Student: The target is the transposon Tn7 transposition protein TnsD C-terminal domain-containing protein.

Target sequence: MSTLIRPELSETNRYWIEKHRYYELKHFCLQYPLWRHAYNSLIDYPGSWPQLVPPCKTNVVSDSVTKHIDERLYYADRMKMVERVAKETDEELSCYILEAITEGISYDHLKARTGIPCCKDVYYDLYRRFFWLLNKERQ

Starting nanobody: EVQLVESGGGLVQPGRSLTLSCAASGFYFRLSHMGWYRQAPGKQRELVAAIYYDSEKYADSVKGRFTISRDNAKNSIYLQMNSLRPEDTALYYCAAWYSIDEPYYWGQGTQVTVSS

This is the structural model for those sequences.
Amino acid sequence: MSTLIRPELSETNRYWIEKHRYYELKHFCLQYPLWRHAYNSLIDYPGSWPQLVPPCKTNVVSDSVTKHIDERLYYADRMKMVERVAKETDEELSCYILEAITEGISYDHLKARTGIPCCKDVYYDLYRRFFWLLNKERQ
Amino acid sequence: EVQLVESGGGLVQPGRSLTLSCAASGFYFRLSHMGWYRQAPGKQRELVAAIYYDSEKYADSVKGRFTISRDNAKNSIYLQMNSLRPEDTALYYCAAWYSIDEPYYWGQGTQVTVSS
Repeated sequence: MSTLIRPELSETNRYWIEKHRYYELKHFCLQYPLWRHAYNSLIDYPGSWPQLVPPCKTNVVSDSVTKHIDERLYYADRMKMVERVAKETDEELSCYILEAITEGISYDHLKARTGIPCCKDVYYDLYRRFFWLLNKERQ
Repeated sequence: EVQLVESGGGLVQPGRSLTLSCAASGFYFRLSHMGWYRQAPGKQRELVAAIYYDSEKYADSVKGRFTISRDNAKNSIYLQMNSLRPEDTALYYCAAWYSIDEPYYWGQGTQVTVSS
């Protein structure tokens, strides 16, 4: 199975990333569906919109609950990083960018599926910008 | 503007089935969590079922009887309610959210009444 994504970046492009670093970041983002699945398996969705209560003065949390909180934070931090970078890349198109990058689909597939309101050249400029910003976020 | 429009509620006899629908607009449906909540008179609103991509969760009280589903092409979720009981009587709300730490969006609710 081949992808129509254009990964090649010129060193003169303002969003240039070294080739192996780019593949590292690309594969990092492709794990997002796994993080999403893990995150959802660790949470019971709230029954009602909770009314905020003052912080509990005693920390009466079982080992099972504490472990689930830690695991949830691990996955949530990674998902939020990718989501934040997508929003920083382009606020209006952030959800399209997020879907395409985390699922590893081409512009043509994304356009057919979602009707993304930009042309291919604009999309791949944003695609480069996304990984350039993610590179800075991950050191 | 976000809109969630529920439909399919009504009066039904115990043991029968009912299908609720929720049509969504004004947000990126494909990346959102969606769910059904219900509130009986004098009770707190409770989660009935939630869906995120292929991941489904159900309240213990409805497991095996209710099924949530999602149709991305129609920007809609559904709740198939089988083997209805009088205790399922409630106002059923559609909800959407990106994460638990962001504001949830709510529909107006659709009434389900299960009685003879």

Every structure and outcome here is predicted, and nothing is measured.

The first variant is K57R/S99L, in the binder's CDR2 and CDR3. The start has no reliable pose to show the old contacts. What happens?

Tutor: The modelled interface improves greatly, and this becomes the reference. Binder L99 packs against target E83, while R57 grazes target Y45. Leucine's larger nonpolar surface may help seat CDR3, but the two effects cannot be separated.

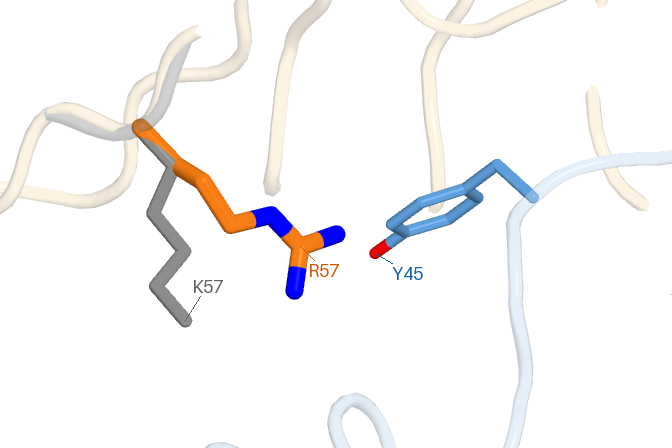
Binder K57R near target Y45, with the old binder overlaid on the new pose, the old side chain gray, the new orange and the target blue. Dashes in these pictures mark polar contacts in a single prediction; some don't hold up in repeat predictions, and the text doesn't count them.

Student: What about Y28W/L99H? Y28 in CDR1 lies against target C95, Y96 and E99, hydrogen-bonding to E99, and binder L99 meets target E83.

Tutor: It underperforms badly in silico, with no dependable pose. Tryptophan lacks tyrosine's hydroxyl and histidine is more polar than leucine, so either could be responsible.

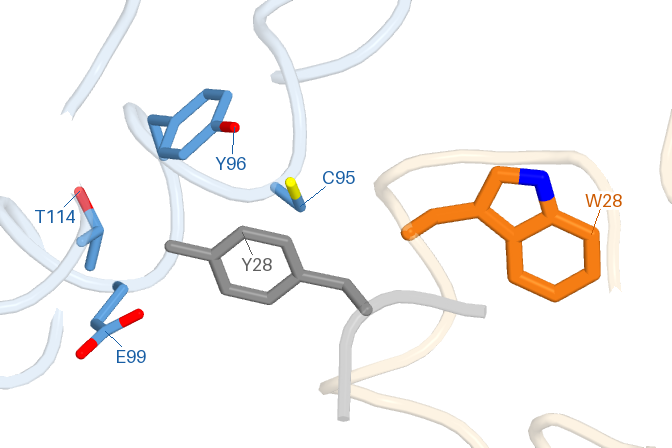
Binder Y28W with target C95, Y96, E99 and T114.

Student: And R30H? This CDR1 arginine forms a salt bridge with target E99 and touches target T114 and the like-charged R113.

Tutor: That is predicted to be very harmful. The binder cannot be placed reliably, probably because histidine, shorter and mostly neutral, cannot maintain the salt bridge.

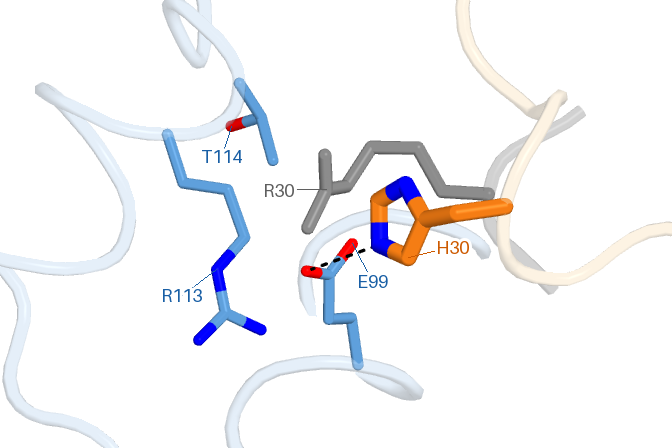
Binder R30H with target E99, R113 and T114.

Student: How does H33Q/Y104A fare? H33 in CDR1 packs and hydrogen-bonds with target R36 and N40, and Y104 in CDR3 rests on target Y45.

Tutor: It outperforms the reference in silico, and both substitutions carry forward. Q33 keeps the N40 bond, while A104 has no stable contact. Binder L31 loses a backbone bond to target R36, and binder W97 loses packing against target R36 and Y39. These losses do not explain the gain.

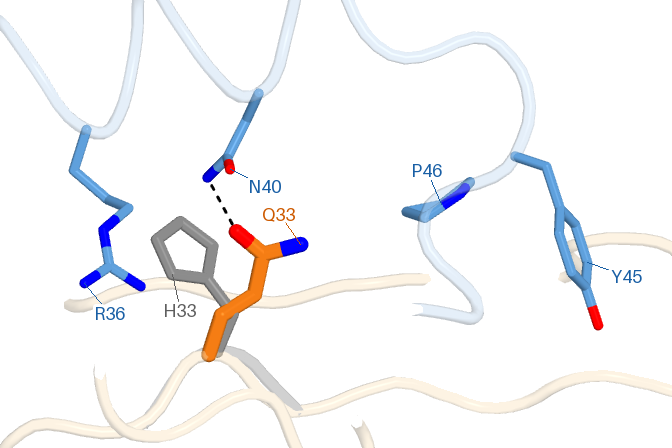
Binder H33Q with target R36, N40, Y45 and P46.

Student: What of R30K/A104R? Binder R30 pairs with target E99, and A104 has no regular partner.

Tutor: The modelled interface deteriorates sharply, leaving no trustworthy pose. Lysine keeps the charge but may miss arginine's reach and bonding geometry, or the added charge at 104 may be unwelcome.

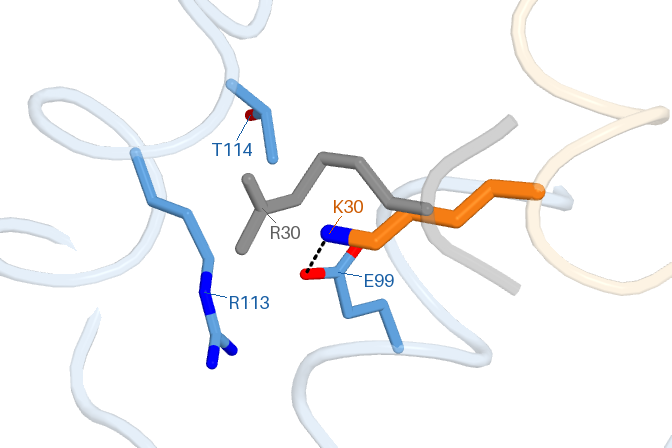
Binder R30K beside target E99, R113 and T114.

Student: And R57Y/P103E? Binder R57 now brushes target S41, while P103 in CDR3 makes no lasting contact.

Tutor: It underperforms by a wide margin in silico. The pose shifts, and Y57 settles against target I43 and W49. Other contacts form too, but binder Q33 and Y53 lose hydrogen bonds to target N40 and E103, respectively. The new packing apparently cannot compensate.

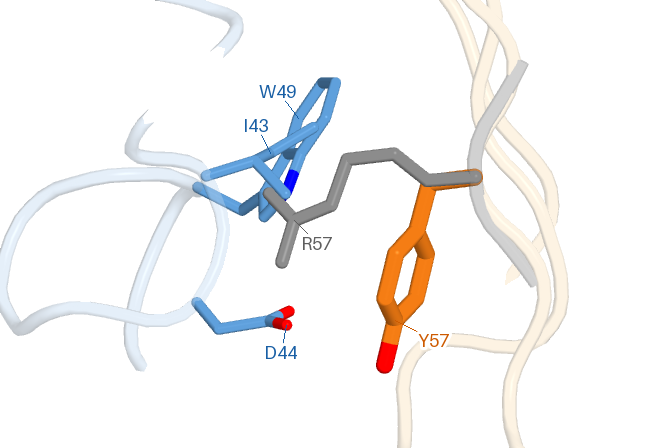
Binder R57Y with target I43, D44 and W49, the old binder overlaid on the new pose.

Student: What does R30D/I100L do? Besides the arginine facing target E99, it replaces a CDR3 isoleucine nestled among target Y39, A76, M79, K80 and E83, with its backbone bonded to E83.

Tutor: The pair is predicted to be severely harmful, and no clear pose emerges. Aspartate would plausibly repel E99, while leucine's own effect is unknown.

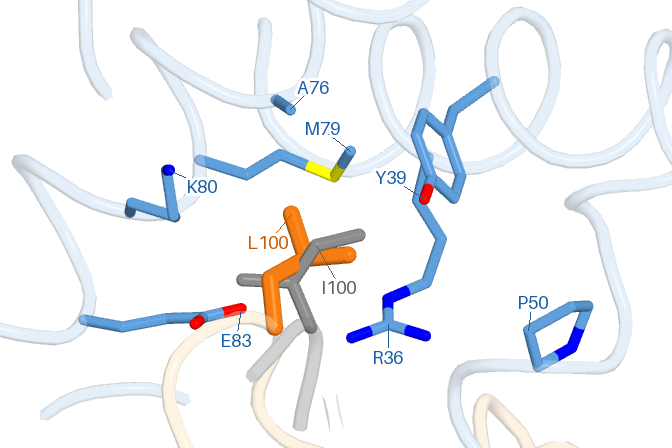
Binder I100L among target Y39, A76, M79, K80 and E83.

Student: How about Y52K/L99D? Y52 in CDR2 leans on target R36, and binder L99 on target E83.

Tutor: The modelled interface deteriorates greatly, and the placement becomes uncertain. Each substitution would bring like charges together, which may explain it.

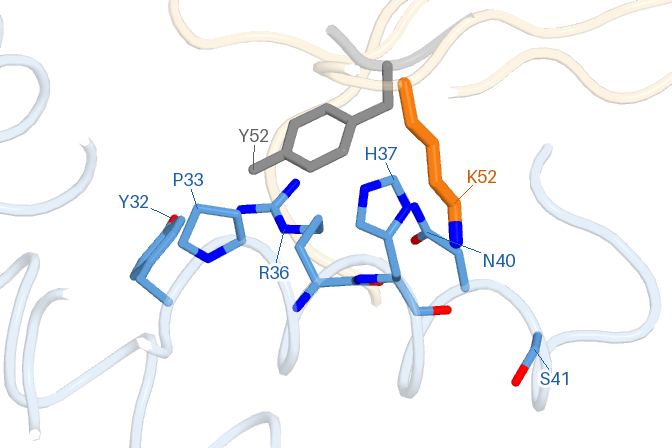
Binder Y52K near target P33, R36 and H37, with the variant overlaid on the earlier pose.

Student: And W97G/A104D, both in CDR3? W97 only skims target R36, and A104 touches nothing consistently.

Tutor: In silico it underperforms heavily, without a reliable pose. Those sparse contacts explain little, though glycine might loosen the loop or aspartate might be poorly accommodated.

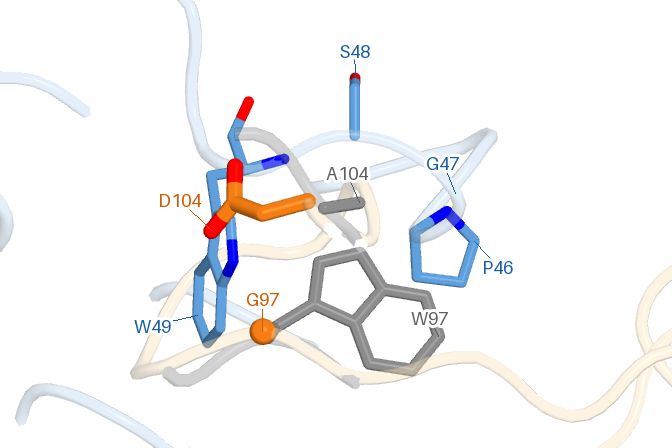
Binder W97G/A104D near target P46, G47, S48 and W49, with the variant overlaid on the earlier pose.

Student: What about Y28T/Y53F? Binder Y28 covers target C95, Y96 and E99. Y53 in CDR2 contacts target P33 and hydrogen-bonds to target E103.

Tutor: This is predicted to be strongly harmful. T28 only grazes C95 and E99, and F53 hardly reaches P33. Binder R30 gains a salt bridge to E103, but losing both tyrosines' hydrogen bonds and most of their packing probably outweighs it.

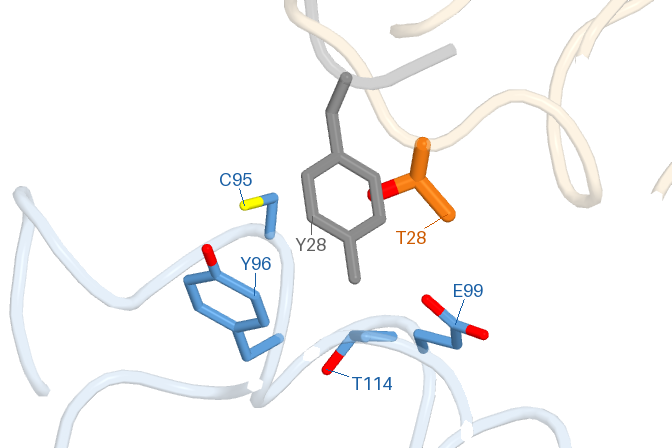
Binder Y28T with target C95, Y96, E99 and T114.

Student: And I100Y alone? That binder isoleucine sits against target Y39 and the helix bearing A76, M79, K80 and E83.

Tutor: The modelled interface deteriorates markedly. Tyrosine retains Y39, A76 and K80 but loses M79 and E83, including the backbone hydrogen bond. Its ring seems too bulky to sit the same way.

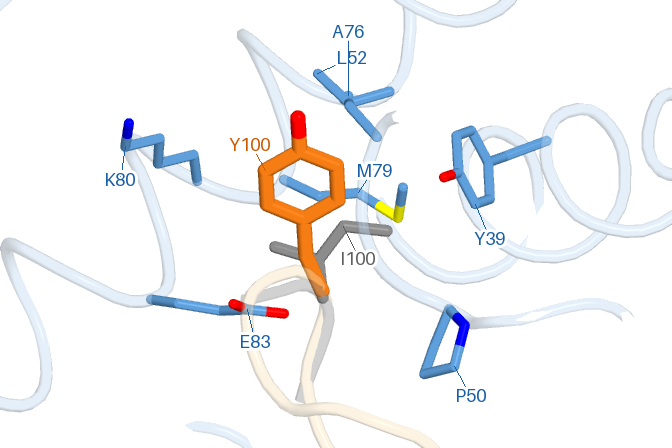
Binder I100Y among target Y39, A76, M79, K80 and E83.

Student: What happens with R30D/L99V, which changes the binder's partners for target E99 and E83?

Tutor: It underperforms drastically in silico, with no convincing pose. Every variant replacing R30 has fared this way, suggesting that the arginine matters, although the shorter valine may contribute.

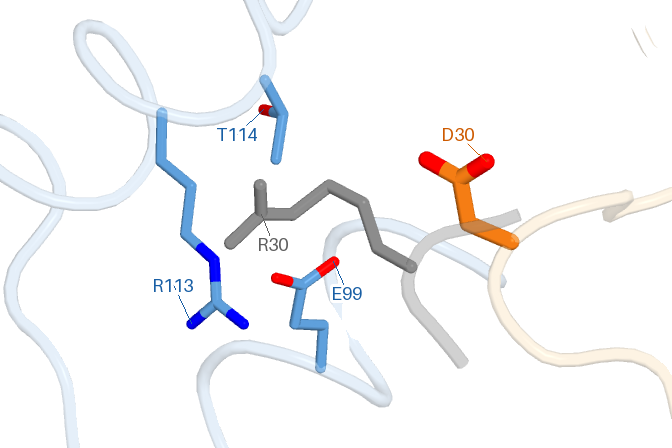
Binder R30D beside target E99, R113 and T114.

Student: And L99R by itself, replacing the leucine against target E83?

Tutor: It is predicted to be harmful. R99 still packs against E83 and hydrogen-bonds to its backbone and to target S94. However, binder L31, Y53 and I100 lose packing against target C95, E103 and A76, respectively. Fitting the arginine may cost more elsewhere than it gains locally.

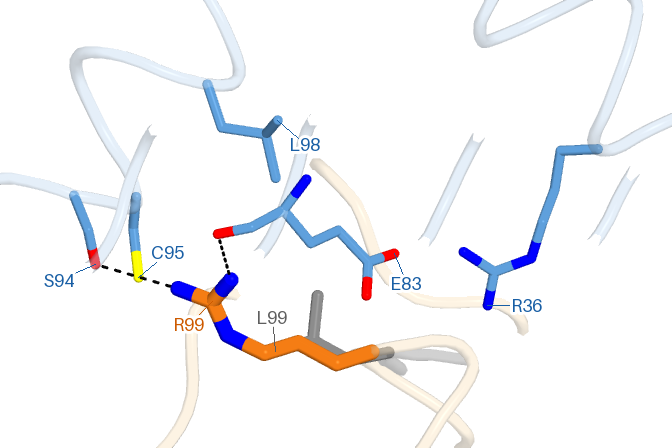
Binder L99R with target E83, S94, C95 and L98.

Student: How does W97S do, given that tryptophan's slight contact with target R36?

Tutor: It is predicted to be harmless but no better, so the reference stands. S97 hydrogen-bonds to R36 through both backbone and side chain, and joins binder Y37 and A95 against target W49. Binder L31 and I100 lose packing against target C95 and A76, perhaps cancelling the gain.

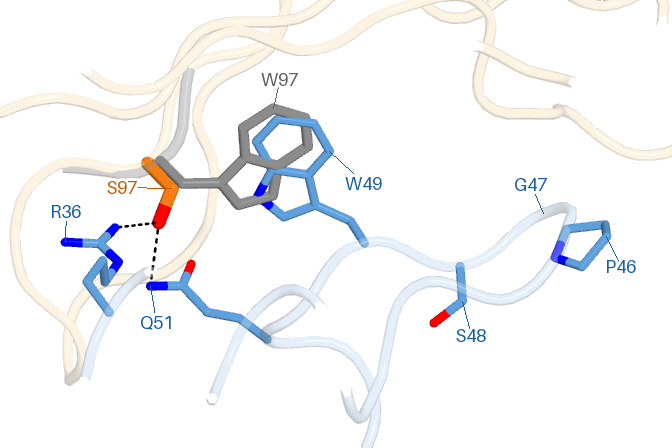
Binder W97S near target R36, S48 and W49.

Student: And W97Q, replacing the same tryptophan beside target R36?

Tutor: The modelled interface improves, making this the reference. Q97 bonds to R36 through its backbone and packs against target W49, as do binder Y37 and A95. Binder R57 gains target N40, while L31 again loses target C95. Removing tryptophan may make room for W49, but serine does that too, so glutamine's greater length may fill the space better.

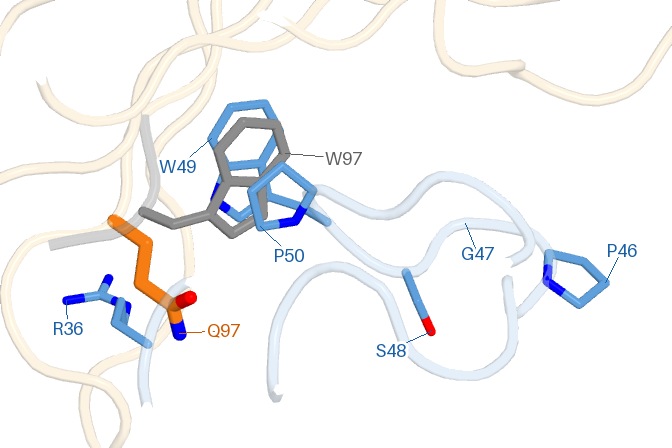
Binder W97Q near target R36, W49 and P50.

Student: Which design is best overall?

Tutor: The one carrying H33Q/K57R/W97Q/S99L/Y104A. It far outperforms the start in silico, and its interface is predicted with moderate confidence.

Final sequence: EVQLVESGGGLVQPGRSLTLSCAASGFYFRLSQMGWYRQAPGKQRELVAAIYYDSERYADSVKGRFTISRDNAKNSIYLQMNSLRPEDTALYYCAAQYLIDEPAYWGQGTQVTVSS

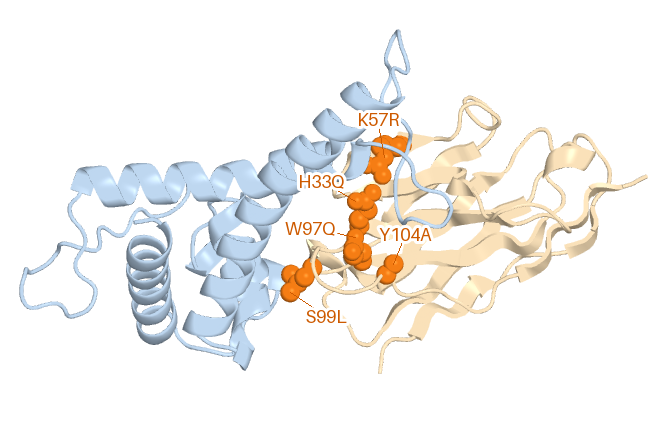
The final complex, with the target pale blue, the binder pale orange and side chains differing from the start as orange spheres.

Student: What does this target want from a binder?

Tutor: The predictions favor tyrosine at binder position 28 and arginine at 30, both engaging target E99, and tyrosine at 53 bonding to target E103. In CDR3, they favor aliphatic side chains, leucine at 99 and isoleucine at 100, against the target helix around E83, with binder D101 pairing with target K80. Glutamine suits binder position 33, bonding to target N40, and position 97, where it joins binder Y37, A95, A104 and W106 around target W49.

The evidence is most direct at binder positions 30, 97, 99 and 100, where single substitutions isolate the effect. The predictions argue against replacing R30, putting arginine at 99 or fitting a bulky ring at 100. Less certainly, they disfavor removing the hydrogen-bonding tyrosines or placing like charges beside target R36 and E83.